Side-chain swaps in a nanobody against a DUF3168 domain-containing protein

The target was a DUF3168 domain-containing protein: MANANDWATDLENTVTALVKAKTLTQLKKTYPKIAITNEGENSGQAVFPTVYIHLLSPAEQGQTLDGQTINALLATFQVDVTTNTSKSDCRKVMAVITDTFKKMRFQGNAIPEFSISNKVHKSTARFRRMIAANDRLM

The starting nanobody, numbered sequentially along its chain, was: QVQLVESGGGLVQPGGSLRLSCVDSRSSSIYVLENWYRQAPGKERELVAALSRSDMTYYADSVKGRFTISRDNAKNTVYLQMRDLKPEDTAVYYCNLISSSARIEEPWGQGTQVTVSS

Predicted starting complex, target first:
């Protein structure tokens, strides 16, 4: 678990940080309290908007992993955007994140899901890319 | 409290080269990405290059093939080697550290000016 888990954690951290580096200054102009993170919800005060980025495990993706020993891994990132203001703000933030993942050569083939609960608007999208052992995130 | 200090900027002719330095006094593994940004007058700050802890790199399309980001761990220094400089590279250049945690941000420093002019 340690070596495979270490690689996955490193990949998740790096992708999250790169998304922050490419988007946070722009997004803070409109959403000064926005958070972009790969850490799960903590016990602190809710922050809106929040962009939560995480790498899905094989069970979460529903894939069989035996083929992963052949030099490549299908990496699927799930992104959840939450706002306490409007669906429009949720969509605007997700659009910036989607463009950023596309520039890193991920494919976002699903239409983003939307839901609302207790006045919190949530949008969810998934971005997939095959990542070889020697691949670069560009 | 860690503070990043940029240096190495200056005036250079088109086609010239500069190497920017950023003293990185990191004492924590919470930072996962070392970056260079630039901001030209009247424009938004943009990410130019990034280097991960595992040596994965990112370059903006406008600088790919001309700029190289690197790190010297013995000197706690991050470099941006700029070659074949063009007038559109004129900007203030800033280095920065990024964590994956939303709670950790470093303030921007004053940066170092690069001016490419004939």
């Amino acid at each position: 678990m340690a070596n495979a888990n270490d690689w996955a954690t490193d990949l998740e951290n790096t992708v999250t940080a790169l998304v922050k580096a490419k988007t946070l200054t722009q997004l803070k102009k409109t959403y000064p309290k926005i958070a972009i993170t790969n850490e799960g919800e903590n016990s602190g005060q809710a922050v809106f908007p929040t962009v939560y980025i995480h790498l899905l495990s094989p069970a979460e993706q529903g894939q069989t992993l035996d083929g992963q020993t052949i030099n490549a891994l299908l990496a699927t990132f799930q992104v959840d955007v939450t706002t306490n203001t409007s669906k429009s703000d949720c969509r605007k933030v997700m659009a910036v994140i989607t463009d950023t993942f596309k520039k890193m050569r991920f494919q976002g083939n699903a239409i983003p899901e939307f839901s609302i609960s207790n006045k919190v608007h949530k949008s969810t999208a998934r971005f997939r890319r095959m990542i070889a052992a020697n691949d670069r995130l560009m | 409290q860690v503070q990043l200090v940029e240096s190495g900027g200056g005036l250079v002719q088109p086609g010239g080269s500069l190497r920017l330095s950023c003293v990185d006094s990191r004492s924590s593994s919470i930072y996962v990405l070392e970056n260079w940004y630039r901001q030209a007058p009247g424009k938004e700050r943009e990410l130019v290059a990034a280097l991960s802890r595992s040596d994965m790199t990112y370059y903006a399309d406008s600088v790919k093939g001309r700029f190289t980001i690197s790190r010297d761990n013995a000197k706690n220094t991050v470099y941006l080697q700029m070659r074949d400089l063009k007038p559109e590279d004129t900007a203030v250049y800033y280095c920065n550290l990024i964590s994956s945690s939303a709670r950790i941000e470093e303030p921007w420093g004053q940066g170092t000016q690069v001016t490419v002019s004939s």

All structures and binding effects described here were computed, and none is an experimental finding.

In the first round, Ile98Pro, Ser101Asp and Arg103Gln in the binder's CDR3 loop were expected to lower affinity sharply. These positions had touched target Ala17 and Lys20 and formed a salt bridge with Glu39. The variant could not be placed reliably, leaving the cause uncertain, and the starting design remained the template.

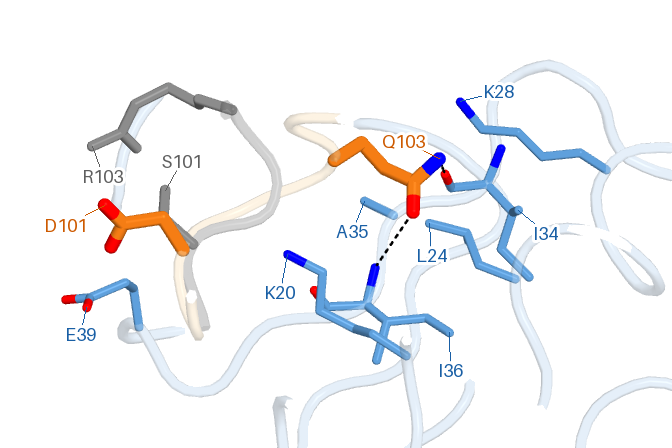
Ser101Asp and Arg103Gln near target Lys20 and Glu39, with old side chains gray, new ones orange and target residues blue. Throughout, dashed lines are the polar contacts of just the one model drawn; a bond that most other predictions lack is treated as absent in the text.

The Ser54Gly and Tyr58Trp swaps in CDR2, together with Ile98Glu, were predicted to be neutral for binding. Trp58 reached target Leu137 and Met138, and Glu98 paired with target Lys20, but hydrogen bonds to target Asp10, Ala21 and Lys22 disappeared. Gains and losses may have cancelled, and the template was kept.

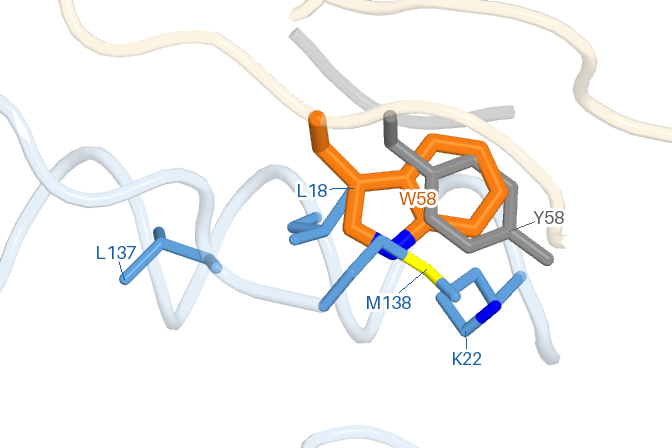
Tyr58Trp beside target Leu18, Lys22, Leu137 and Met138.

A variant combining Leu33Phe in CDR1 with Met56Ile and Tyr58Met in CDR2 showed a large computed loss in affinity. The original residues had rested against Thr14, Ala17, Leu18 and Lys22 on a helical face of the target. No dependable arrangement emerged to show which swap was responsible, and all were dropped.

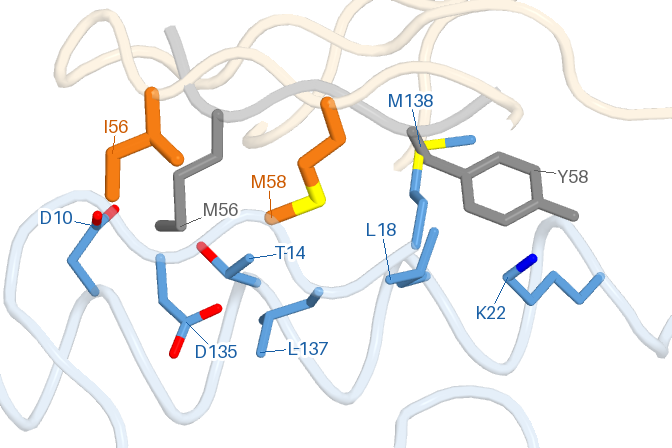
Tyr58Met and Met56Ile near target Thr14, Leu18 and Lys22.

When Ser100Pro was introduced into CDR3, the modelled complex was tighter. Serine had hydrogen-bonded to target Asn13 and Asn38. Proline instead nestled against both, kept its contacts with target Thr16 and Thr37, and gained a hydrogen bond between its backbone and that of Asn38. Its ring restricts backbone rotation and may have held the loop in a suitable shape. This variant became the template.

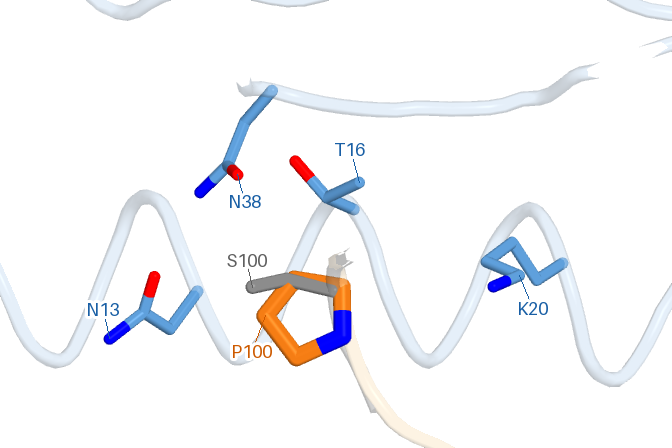
Ser100Pro among target Asn13, Thr16, Lys20 and Asn38.

The predicted effect of Ile98Phe, Ser99Gln and Arg103Asn, all in CDR3, was strongly detrimental. Positions 98 and 99 kept their partners, but neutral Asn103 lost the salt bridge to target Glu39. Binder Pro100 also lost its backbone bond to target Asn38, suggesting a disturbance along the loop. The template stood.

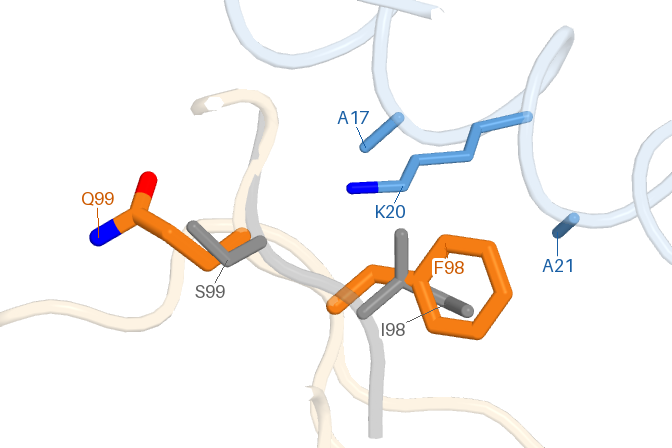
Ile98Phe and Ser99Gln beside target Ala17, Lys20 and Ala21.

For the binder carrying Tyr58Trp alone, predicted association was on par with the template. Both rings lay against target Leu18 and Met138, while a hydrogen bond to target Lys22 gave way to one with the Met138 backbone. This apparently even trade was not adopted.

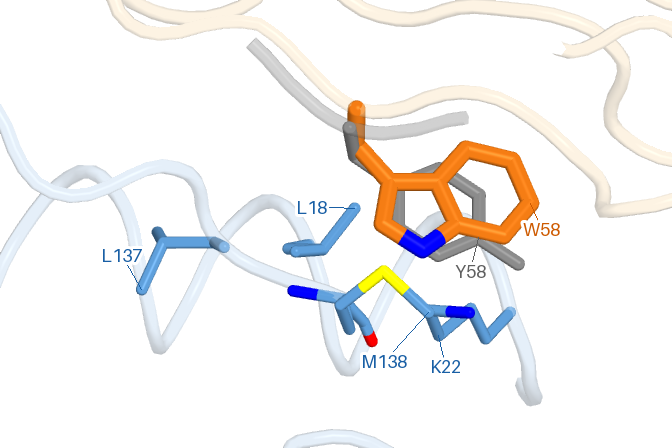
Tyr58Trp with target Leu18, Lys22 and Met138.

Tyr58Ile in the binder was expected to leave affinity intact. Isoleucine retained the contact with target Leu18 but gave up Lys22 and Met138. A hydrophobic contact with Leu18 therefore seemed sufficient here, even without an aromatic ring. The template kept tyrosine.

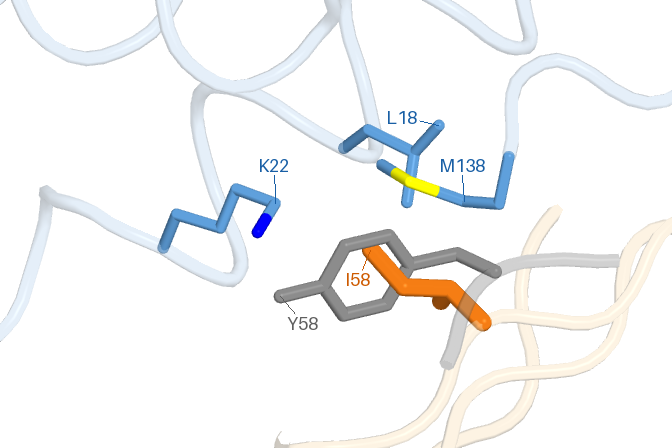
Tyr58Ile near target Leu18, Lys22 and Met138.

In the eighth round, Met56Phe, Ser99Asp and Arg103Lys helped predicted binding. Phe56 extended beyond methionine's contact with target Thr14 to reach Leu18, Arg136 and Leu137. Asp99 preserved a backbone bond to target Lys20, while Lys103 exchanged the Glu39 salt bridge for contact with target Ala35 and Thr37. Neighboring CDR3 backbone bonds also rearranged. No swap could be credited alone, and all three entered the template.

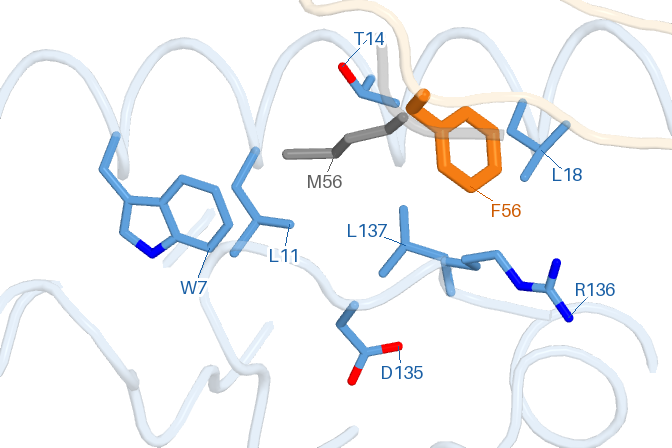
Met56Phe among target Thr14, Leu18, Arg136 and Leu137.

The variant with Pro100Val and Ser101Glu showed a steep loss in predicted affinity. Valine kept proline's neighbors but lost the backbone bond to target Asn38. Glu101 gave up serine's backbone bonds to target Thr37 and Asn38 and brought a negative charge beside target Glu39. Repulsion and a looser loop were both plausible causes, and neither swap was retained.

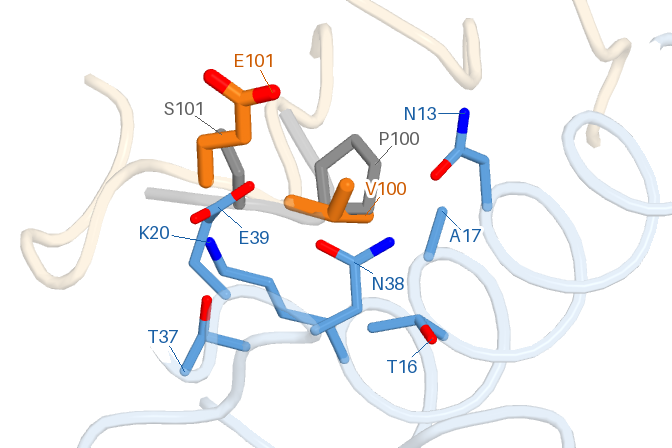
Pro100Val and Ser101Glu near target Thr37, Asn38 and Glu39.

When Phe56Trp and Thr57Tyr in CDR2 and Ala102Asp in CDR3 were introduced, the modelled complex was much weaker. The new rings spread over target residues including Trp7, Asn134 and Asp135. Asp102 formed a salt bridge with target Lys20, but binder Glu105 lost its own, and binder Lys103 left target Ala35 and Thr37. Disruption of CDR3 may have outweighed the broader contact, and the template was unchanged.

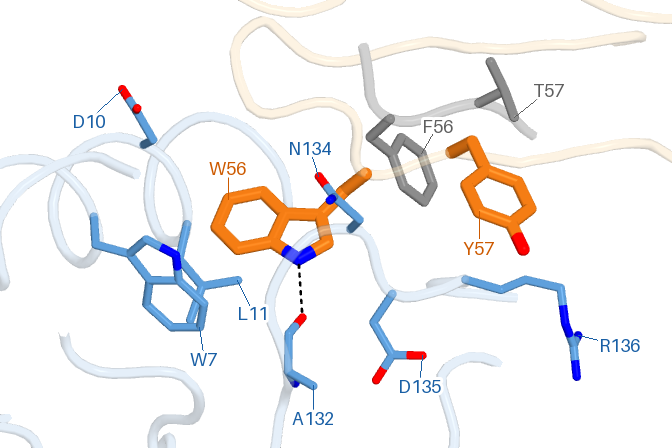
Phe56Trp and Thr57Tyr beside target Trp7, Asn134, Asp135 and Arg136.

The computed effect of Leu33Ile and Asn35Gly in CDR1, combined with Phe56Gly, was detrimental. Ile33 traded target Leu18 for Thr14, Gly35 lost a glancing contact with target Ala21, and Gly56 gave up the ring's contacts. Reduced cover of Leu18 or added flexibility from the glycines could have contributed. The swaps were discarded.

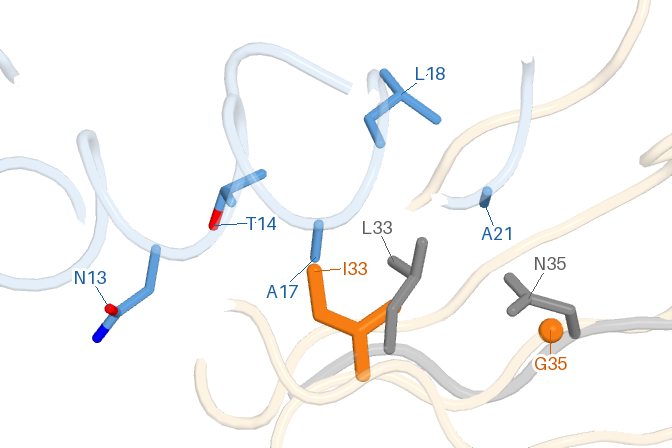
Leu33Ile and Asn35Gly near target Thr14, Ala17, Leu18 and Ala21.

For the binder carrying Ser52Thr in CDR2 and Pro100Thr, predicted association was strongly disfavored relative to the template. Ser52 had only grazed target Thr14, whereas Pro100 had fitted against target Asn13, Thr16 and Ala17. Losing proline was the likelier cause, but the variant had no reliable bound structure to support this. It was set aside.

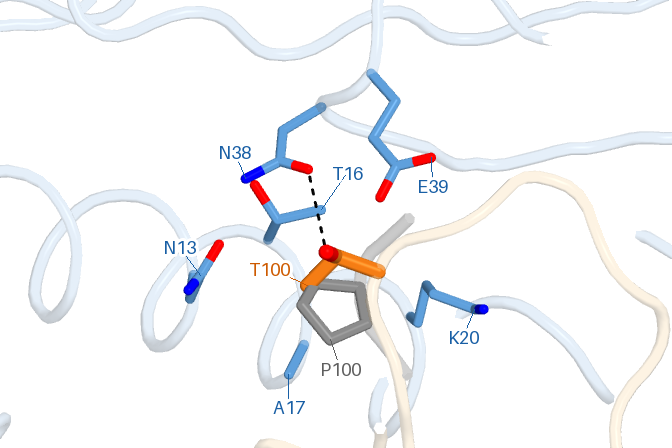
Pro100Thr with target Asn13, Thr16, Ala17 and Asn38.

Tyr58Phe, Asp99Gly and Ala102Val in the binder were expected to lower affinity greatly. Phe58 kept tyrosine's partners, but Gly99 lost the backbone bond to target Lys20, and the bulkier Val102 met target Thr16. The binder shifted, and its Ile98 also parted from Lys20. This pointed tentatively to the CDR3 swaps, and the template stayed.

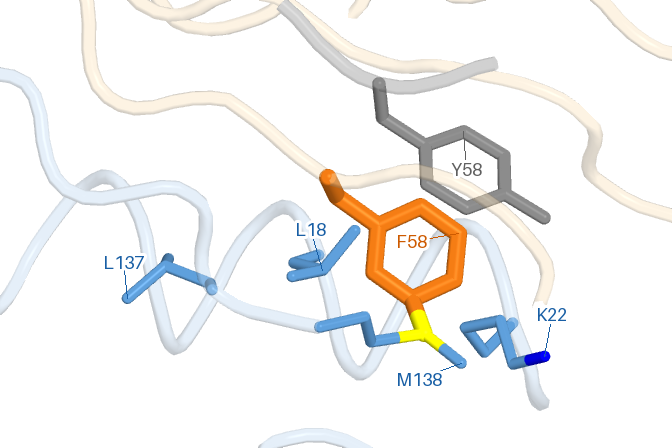
Tyr58Phe beside target Leu18, Lys22 and Met138.

The Phe56Leu, Lys103Phe and Glu105Trp swaps badly hurt predicted binding. In CDR3, Lys103 had lain along target Ala35 and Thr37, and Glu105 had paired with target Lys20 while touching Leu24. Tryptophan could not supply that salt bridge, although the variant's placement was too uncertain to establish a cause. None was carried forward.

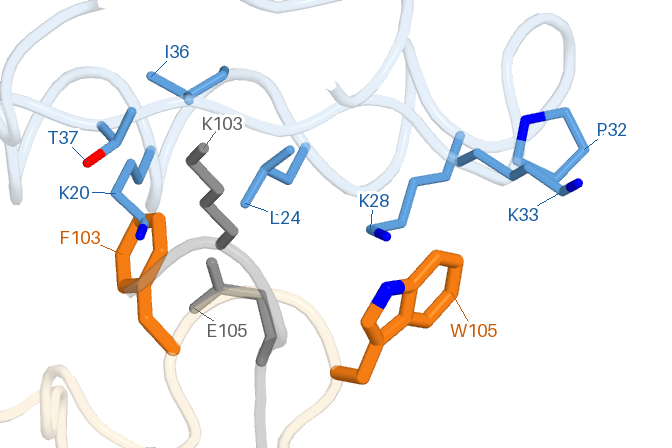
Lys103Phe and Glu105Trp, laid onto the earlier design's pose, near target Lys20, Leu24 and Thr37.

The reversion Phe56Met gave essentially no change in computed affinity. Methionine made no lasting contact where the ring had touched target Thr14, Leu18, Arg136 and Leu137. Those contacts thus seemed dispensable, hinting that the eighth round owed more to its CDR3 swaps. The template retained phenylalanine.

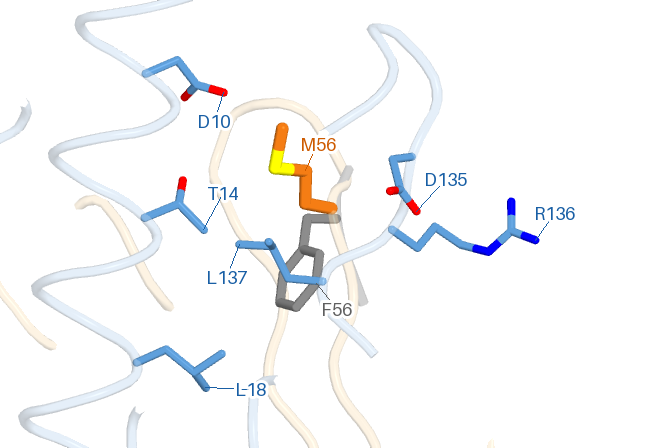
Phe56Met near target Thr14, Leu18, Arg136 and Leu137.

When Asp55Gly and Tyr58Trp were introduced into CDR2, the modelled complex was tighter. Position 55 made no persistent target contact before or after, and Trp58 met the same target residues as tyrosine: Leu18, Lys22 and Met138. Binder Ser101 newly touched target Glu39, but the contacts did not readily explain the gain. Since Tyr58Trp had been neutral in an earlier template, glycine may have helped the loop settle. Both swaps joined the template.

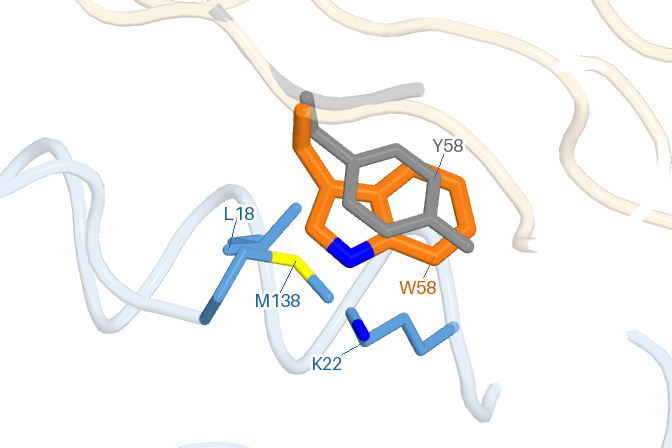
Tyr58Trp against target Leu18, Lys22 and Met138.

The predicted effect of Ile98Asp and Lys103Arg was severely detrimental. Isoleucine had covered target Ala17, Lys20 and Ala21, a patch that the charged aspartate scarcely reached. Arginine only brushed target Ala35 and Thr37 and lost lysine's hydrogen bond to the backbone of target Gln45. Either swap could have loosened the interface, and both were rejected.

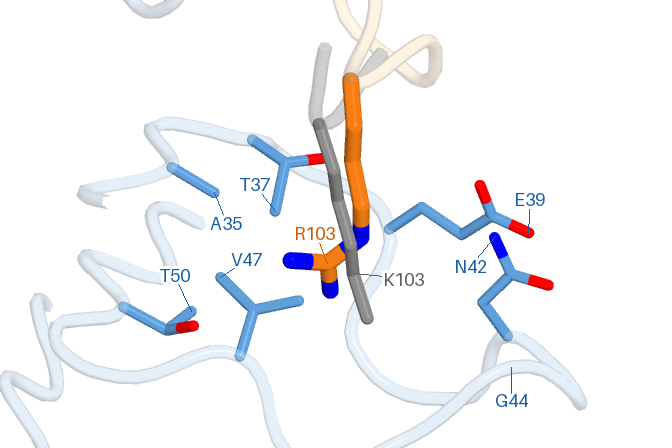
Lys103Arg near target Ala35, Thr37, Glu39 and Val47.

The best design, predicted to bind far better than the start, carried Asp55Gly, Met56Phe, Tyr58Trp, Ser99Asp, Ser100Pro and Arg103Lys: QVQLVESGGGLVQPGGSLRLSCVDSRSSSIYVLENWYRQAPGKERELVAALSRSGFTWYADSVKGRFTISRDNAKNTVYLQMRDLKPEDTAVYYCNLIDPSAKIEEPWGQGTQVTVSS

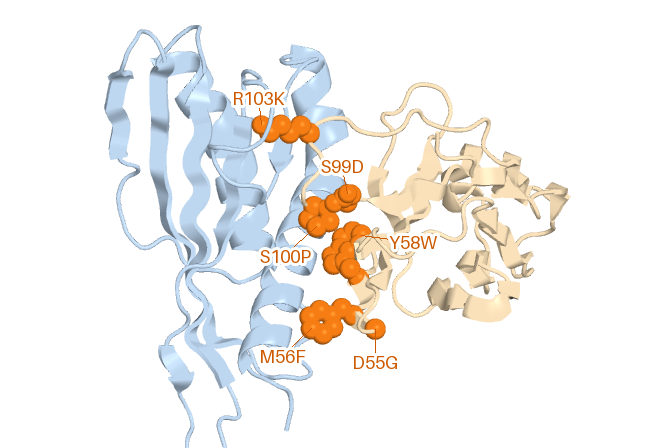
The whole final complex, with the target pale blue, the binder pale orange and side chains that differ from the start as orange spheres.

The predictions favored a binder whose CDR3 fitted closely against the target's helical face and the neighboring stretch from Ala35 to Glu39. Proline at binder position 100 was the only swap to give a gain alone. Around it, the favored loop had hydrophobic Ile98 over target Ala17 and Ala21, and Lys103 along the target strand. Asp99 and the small Ser101 and Ala102 supplied backbone hydrogen bonds, while acidic Glu105 paired with target Lys20.

Elsewhere, binder Val32, Leu33, Tyr37 and Leu47 provided mostly nonpolar contact with the helix, Ser54 bonded to target Asp10, and framework Glu44 paired with target Lys29, though none was tested alone. Binder positions 56 and 58 tolerated several hydrophobic side chains, with Phe56 and Trp58 alongside Gly55 in the best combination.

The predictions argued against replacing binder Pro100, placing an acid at position 101 near target Glu39, or disturbing the bonds to target Lys20, although each warning came from combined swaps. They also gave no reason to pursue a larger contact surface at the expense of the CDR3 fit.